The target is an EfeO-type cupredoxin-like domain-containing protein, possibly just one domain of it, and the binder is an antibody Fv.

Target sequence: MSEKNYNYYPSEIKVKANQPVEITLDDKVVGCLRAFTIRDLGVSKYARTPDEKIIFTPNKKGTFTFSCSMGMGYGKIIVE

Starting Fv: VH: QVQLQQPGAELVKPGASVKVSCKASGYTLTDVLIYWVKQRPGQGLEWIGRILTANDRINYNQKFKGKATLTVDKSSSTAYMQLSSLTSEDSAVYYCAINTHDGDDLLNYWGQGTSVTVSS VL: DIVMTQSQKFMSTSVGDRVSVTCKASQNGLFILAWYQQKPGQSPKALIYSTDIRYSGVPDRFTGSGSGTDFTLTISNVQSEDLAEYFCQQNGMYSSTFGAGTKLELK

Folding the sequences together gives this model.
């Protein structure tokens, strides 16, 4: 995952329920966008470097918002 | 421990400008969100704008575009808010605040506020 | 901009009570919801971000909840030091707004 126009890029992602998901934030992601959060899935991780991985297994289906901790970047995660 | 130092009071004349400082002690303002809040006496909080220091991204409340200008001097660890063309409506307490991360924890710190009084 | 409405300007309570402060957004949208406490003569203090995450050092009796347009700060077992004004705040991608505040008073 990267940053474009001060937001996450891509800003919409699709994943499968009950399968491990791995997200990395490349070196273009700065500031609070490195604090990746998916409220409804209990994901909250500050990835200091591009080598740090955000790993989670979504446990419910639906469309959820991911954001930075300070509300300056947003996107959707679609769990099917 | 981060402390944000603001001047306690500023007395200014209508039509003038004022530049309110917000100096961080014990911290470098290289990767923080800085935001400014107006509070008139007995009133609520009003968001003015914010700056993300990592990439100098600035957002203003539309009401304050042309009134407020936000800047940061990273070398002196000082944020500034300039208010222009002052009127009595600008008399208020102005706070600076920051958000920063300590790992997964979000931290929040506030200045003590600057009382700006616009009078002839 | 999204207007945040706190419909009650004042709420009366007693020590030991459970009280809920409500905040309603004018539209559903992409924003992070936060809560602040302000005591007279003091700077605001952040309590909660992302709807329901407490800042470090905030007592467990403060809980946040809500979704969409309807949000609640609940204070269980109210203490005398909780008598203050409470503000919600939405943080969107391009701007932010506060609610007008709710003052919690002792009966």
């Amino acid at each position: 995952m990267s940053e474009k126009n001060y937001n996450y890029y891509p800003s919409e992602i699709k994943v499968k329920a009950n399968q491990p998901v791995e997200i990395t934030l490349d070196d273009k992601v700065v500031g609070c966008l490195r604090a990746f959060t998916i409220r409804d899935l209990g994901v909250s991780k500050y990835a200091r470097t591009p080598d740090e991985k955000i790993i989670f297994t979504p446990n419910k289906k639906g469309t959820f918002t991911f954001s930075c901790s300070m509300g300056m970047g947003y996107g959707k995660i679609i769990v099917e | 421990q981060v402390q944000l130092q603001q001047p306690g009071a500023e007395l200014v004349k209508p039509g003038a400008s004022v530049k309110v400082s917000c100096k961080a002690s014990g911290y470098t303002l290289t990767d923080v969100l800085i935001y400014w809040v107006k509070q008139r006496p007995g009133q609520g909080l009003e968001w003015i704008g914010r700056i993300l220091t990592a990439n100098d991204r600035i957002n203003y409340n539309q009401k304050f575009k042309g009134k407020a200008t936000l800047t940061v001097d990273k070398s002196s660890s000082t944020a500034y808010m300039q208010l222009s063309s002052l009127t009595s409506e600008d008399s208020a307490v102005y706070y600076c605040a920051i958000n920063t991360h300590d790992g997964d924890d979000l931290l929040n710190y506030w200045g003590q506020g600057t009382s700006v009084t616009v009078s002839s | 901009d999204i207007v945040m409405t706190q419909s009650q300007k004042f709420m009366s309570t007693s020590v030991g009570d459970r009280v809920s402060v409500t905040c309603k957004a004018s539209q559903n949208g992409l924003f992070i919801l936060a809560w602040y406490q302000q005591k007279p003569g003091q700077s605001p203090k952040a309590l909660i971000y992302s709807t329901d995450i407490r800042y470090s050092g905030v007592p467990d009796r403060f809980t946040g909840s809500g979704s969409g347009t309807d949000f609640t700060l609940t204070i269980s077992n109210v203490q005398s030091e909780d008598l203050a004004e409470y503000f919600c705040q939405q943080n969107g991608m391009y701007s932010s707004t506060f609610g007008a505040g709710t003052k919690l008073e002792l009966k």

The site spans several strands and loops, including the target's S69 to M72 loop, with Y6, V30, R39, Y46 and Y74 around it. Numbering runs sequentially along each chain, and binder residues are marked VH or VL. All structures and binding outcomes here are computed, and none is measured in an assay. Each variant is built on the running best and compared with it, and its edits are kept only if it takes that place.

## Variant 1: VH 33

What does VH L33->E do?

Prediction: It is expected to reduce affinity sharply. The leucine in CDR-H1 rests against target M70 and M72, while the glutamate variant has no reliable pose. Burying a charge against two methionines is probably costly.

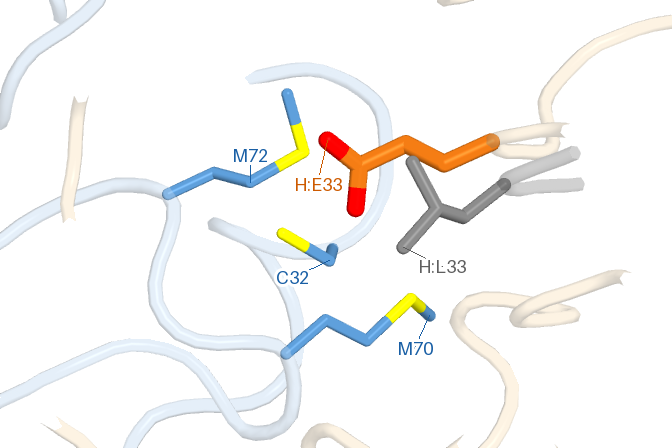
VH L33->E overlaid on the earlier pose near target M70 and M72, with the old side chain gray, the new one orange and target residues blue. Dashes in these pictures mark polar contacts in a single prediction; the text counts only contacts that most of the models share.

## Variant 2: VH 33

How about VH L33->F?

Prediction: Binding is much weaker, and the model cannot place the Fv confidently. Phenylalanine is hydrophobic too, so the space beside target M70 and M72 seems to select for shape as well as chemistry.

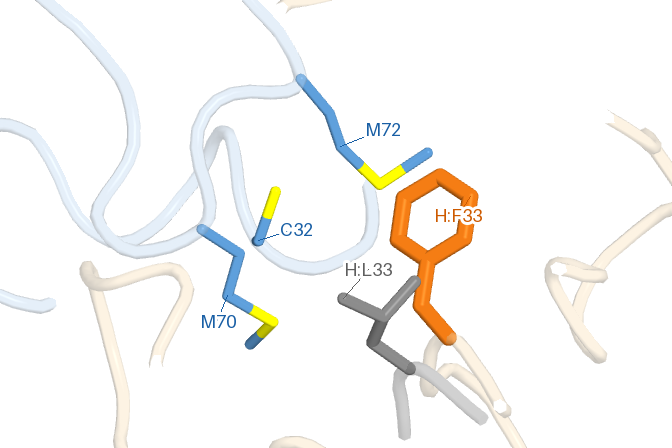
VH L33->F overlaid on the earlier pose near target M70 and M72.

## Variant 3: VH 55 and VL 91

What happens with VH N55->M + VL N91->M?

Prediction: The pair comes out far behind. VH N55 lies against target Y6 and V30, and the backbone of VL N91 hydrogen-bonds to target Y74. With both replaced by longer, nonpolar side chains, the pose is uncertain, and either could be responsible.

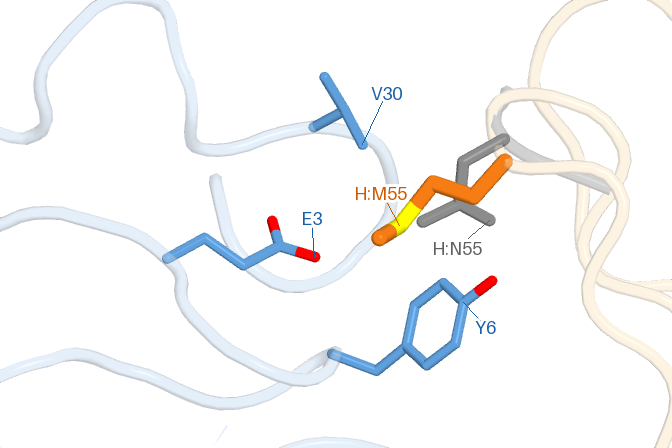
VH N55->M overlaid on the earlier pose near target E3, Y6 and V30.

## Variant 4: VL 30

How does VL L30->N fare?

Prediction: Affinity increases, and this becomes the running best. Leucine and asparagine both touch target Y74 from CDR-L1, so the contacts don't explain the gain.

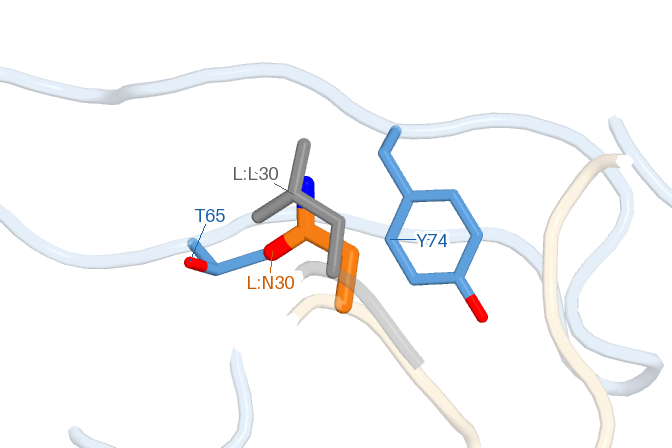
VL L30->N beside target T65 and Y74.

## Variant 5: VL 52

What follows from VL D52->R?

Prediction: This is a far poorer predicted binder, with no dependable pose. The aspartate in CDR-L2 forms a salt bridge with target R39, and arginine would likely turn that attraction into repulsion.

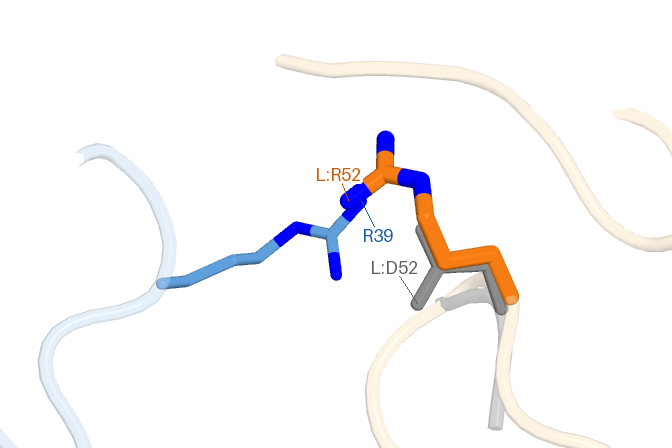
VL D52->R overlaid on the earlier pose near target R39.

## Variant 6: VL 32 and 93

What about VL I32->T + VL M93->R?

Prediction: Affinity decreases steeply. VL I32 sits against target M70 and G71. VL M93 touches target N7 and Y74 and pairs backbones with G71. A charged arginine may fit poorly there, but the variant's pose is unresolved and neither edit is isolated.

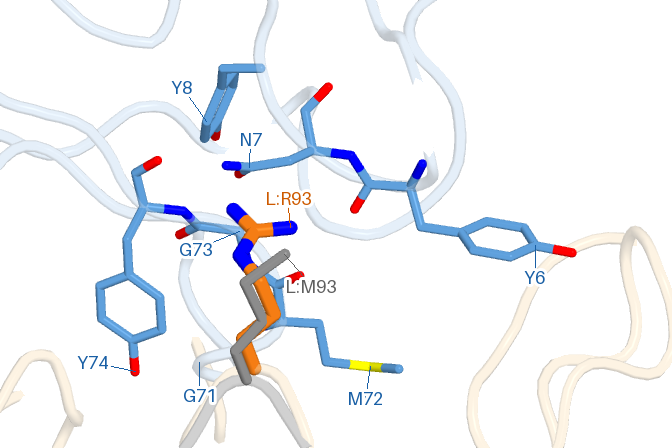
VL M93->R overlaid on the earlier pose near target N7, G71 and Y74.

## Variant 7: VH 57

What does VH R57->K change?

Prediction: Binding is weaker. Lysine keeps the positive charge and still leans on target Y6 and M72, but loses arginine's hydrogen bonds to their backbones. The branched guanidinium tip apparently reaches partners that a lone amine cannot.

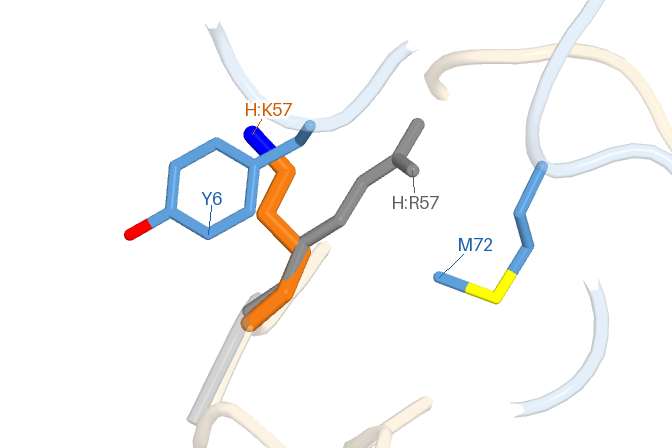
VH R57->K beside target Y6 and M72.

## Variant 8: VL 32 and 50

How does VL I32->T + VL S50->L compare?

Prediction: It comes out ahead, and both edits join the running best. VL T32 keeps the backbone hydrogen bond to target Y74, touching G71 and Y74 where isoleucine touched M70 and G71. VL 50 trades a backbone hydrogen bond to target R39 for packing against T37 and S69.

The credit belongs to the pair. Still, threonine is evidently workable, which casts suspicion on the arginine in variant 6.

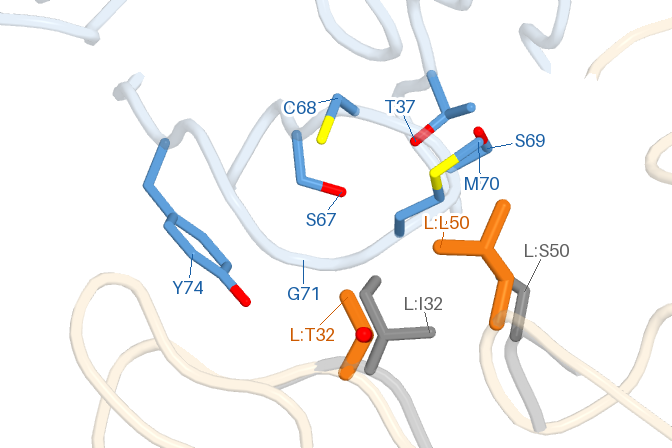
VL I32->T + VL S50->L near target T37, S69, G71 and Y74.

## Variant 9: VL 31 and 50

What comes of VL F31->L + VL L50->K?

Prediction: Binding is far weaker, and no clear pose emerges. VL F31 only grazes target Y74, whereas VL L50 lies against T37 and S69. Lysine might be repelled by target R39 nearby, though the two edits cannot be separated.

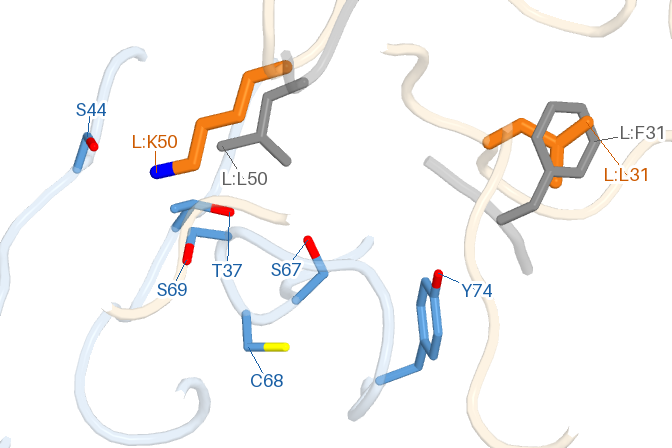
VL F31->L + VL L50->K overlaid on the earlier pose near target T37, S69 and Y74.

## Variant 10: VH 104

What is the effect of VH D104->S?

Prediction: Affinity drops a long way. The aspartate in CDR-H3 touches target K45 and hydrogen-bonds to the backbone of Y46, while the shorter serine makes no lasting contact.

VH H101 also loses target A35 and S69, and VH L52 loses M72. New contacts with target G31 and M70 don't compensate, suggesting that the aspartate helps position the loop.

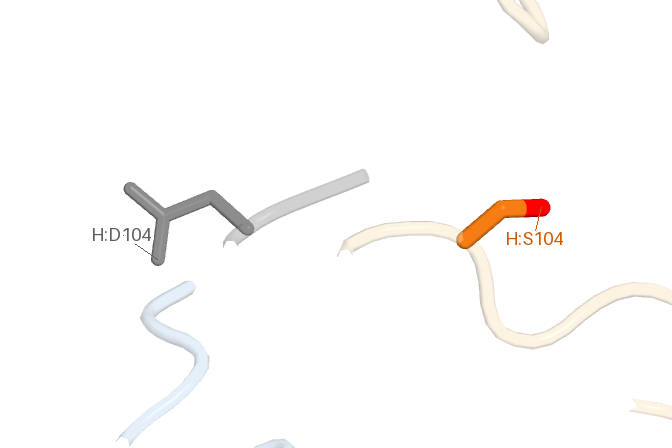
VH D104->S, with the old binder overlaid on the new pose and no target residue close enough to draw.

## Variant 11: VH 33 and VL 52

Where does VH L33->Y + VL D52->P land?

Prediction: It falls far behind, without a trustworthy pose. Tyrosine puts another ring beside target M70 and M72, and proline cannot form the salt bridge to target R39. Given the earlier results at these positions, either could be enough.

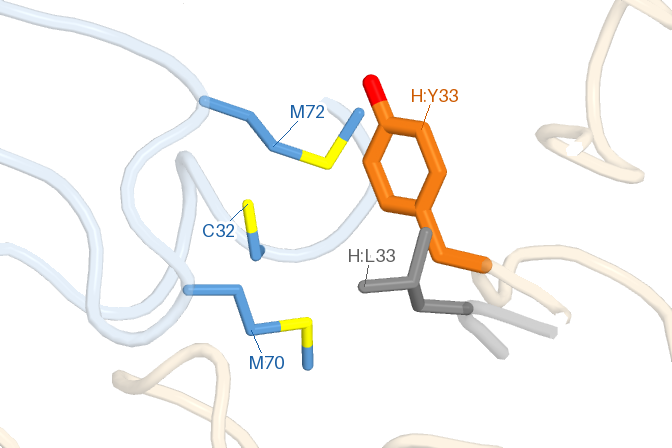
VH L33->Y overlaid on the earlier pose near target M70 and M72.

## Variant 12: VH 50 and VL 50

What does VH R50->I + VL L50->T do?

Prediction: The pair is expected to reduce affinity greatly, and the Fv's placement is uncertain. VH R50 lies along target M72, and VL L50 against T37 and S69. Both replacements are shorter and branch near the backbone, which might spoil the fit at either spot.

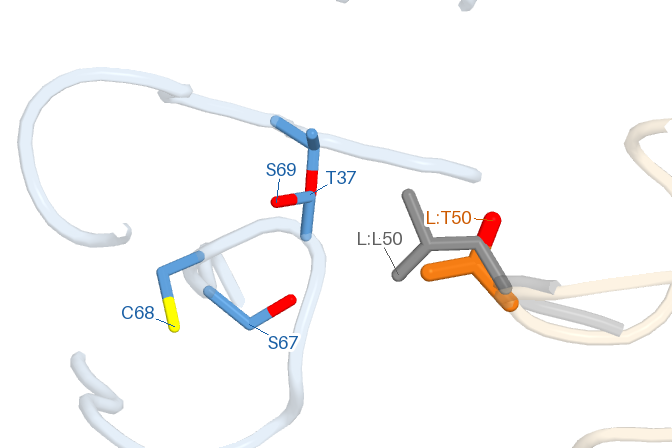
VL L50->T overlaid on the earlier pose near target T37 and S69.

## Variant 13: VH 99 and VL 51

How about VH N99->F + VL T51->M?

Prediction: This is a better predicted binder and the new running best. VH 99 still touches target M70, now with an aromatic ring, a good partner for methionine. VL 51 stays against target R39.

VH Y35 and VL N91 also close in on M70, and VH D31 gains a hydrogen bond to the backbone of target G31, while VL T32 loses its packing on Y74. Enclosing M70 more fully plausibly helps, but neither edit is tested alone.

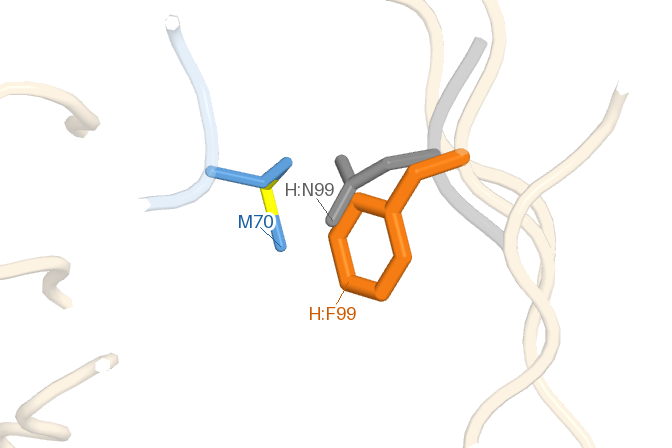
VH N99->F beside target M70.

## Variant 14: VH 50 and VL 52

What happens with VH R50->L + VL D52->T?

Prediction: Affinity decreases. Leucine retains the contact with target M72, but threonine only brushes R39, and the salt bridge is gone. That loss is a likely contributor, though the edits come together and contacts with target G31, G71 and M72 also slip elsewhere.

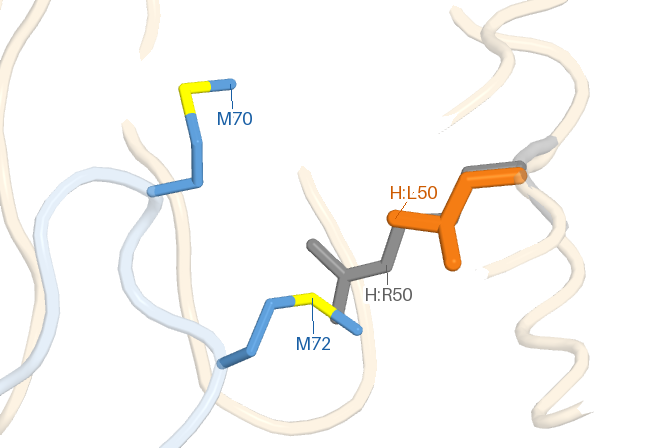
VH R50->L beside target M70 and M72.

## Variant 15: VL 31

How does VL F31->I fare?

Prediction: Binding is essentially unchanged, so the running best stays. The backbone of VL F31 now hydrogen-bonds to target Y74, whereas isoleucine hardly reaches it. VL T32 regains its packing on Y74, and VH hydrogen bonds to target E3 and G31 disappear. The phenylalanine ring seems dispensable.

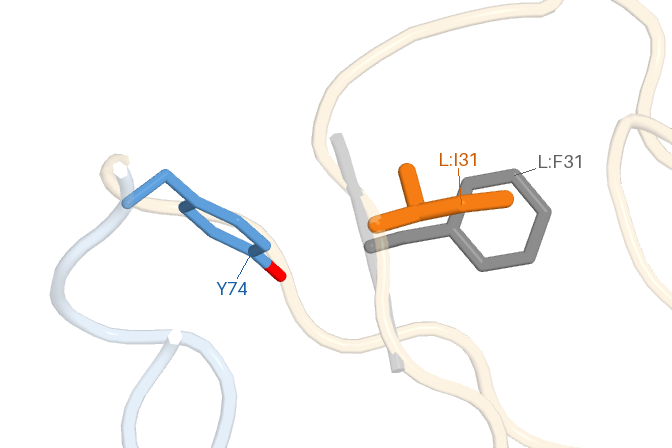
VL F31->I beside target Y74.

## Variant 16: VL 50

What does VL L50->E change?

Prediction: It comes out about level and is not kept. Glutamate gives up target T37, keeps S69 and makes a backbone hydrogen bond to R39. Elsewhere, VL M93 gains target M72, while contacts including VL N91's hydrogen bond to Y74 are lost. This position evidently need not be hydrophobic.

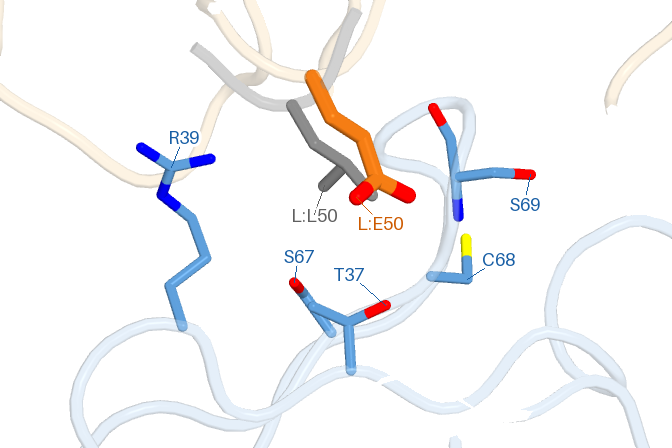
VL L50->E near target T37, R39 and S69.

## What this target wants

The overall best is variant 13, carrying VH N99->F + VL L30->N + VL I32->T + VL S50->L + VL T51->M. Its predicted binding is far stronger than the starting design's, and its modelled interface is confident.

Final Fv: VH: QVQLQQPGAELVKPGASVKVSCKASGYTLTDVLIYWVKQRPGQGLEWIGRILTANDRINYNQKFKGKATLTVDKSSSTAYMQLSSLTSEDSAVYYCAIFTHDGDDLLNYWGQGTSVTVSS VL: DIVMTQSQKFMSTSVGDRVSVTCKASQNGNFTLAWYQQKPGQSPKALIYLMDIRYSGVPDRFTGSGSGTDFTLTISNVQSEDLAEYFCQQNGMYSSTFGAGTKLELK

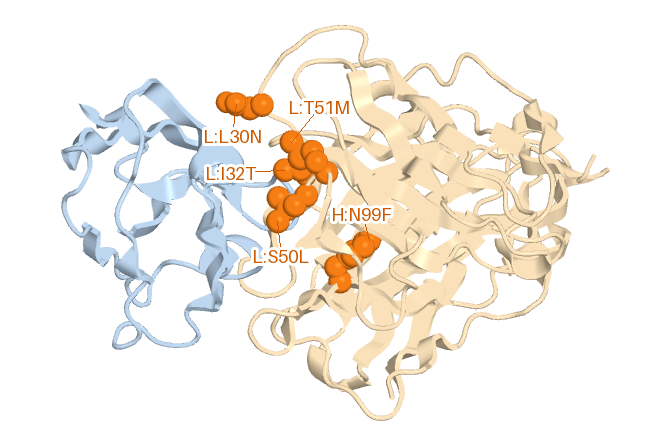
The final complex, with the target pale blue, the binder pale orange and side chains that differ from the start as orange spheres.

The predictions favor a snug, largely hydrophobic cradle for target M70 and M72, built around VH L33, Y35, F99 and L106. At VH 33 they favor leucine over an acid or an aromatic ring.

Around that cradle they favor specific polar partners: arginine at VH 57 for the backbones of target Y6 and M72, aspartate at VH 104 for the backbone of Y46, and aspartate at VL 52 for R39. Swapping these for lysine, serine and arginine, respectively, lowers predicted affinity.

Near target Y74, asparagine is preferred to leucine at VL 30, and VL 31 accepts phenylalanine or isoleucine. VL 50 takes leucine or glutamate. VL T32, VL M51 and VH F99 earn their places only in pairs. Likewise, the case against replacing VH R50, VH N55, VL N91 or VL M93, or putting lysine or threonine at VL 50, rests on paired edits and is more tentative.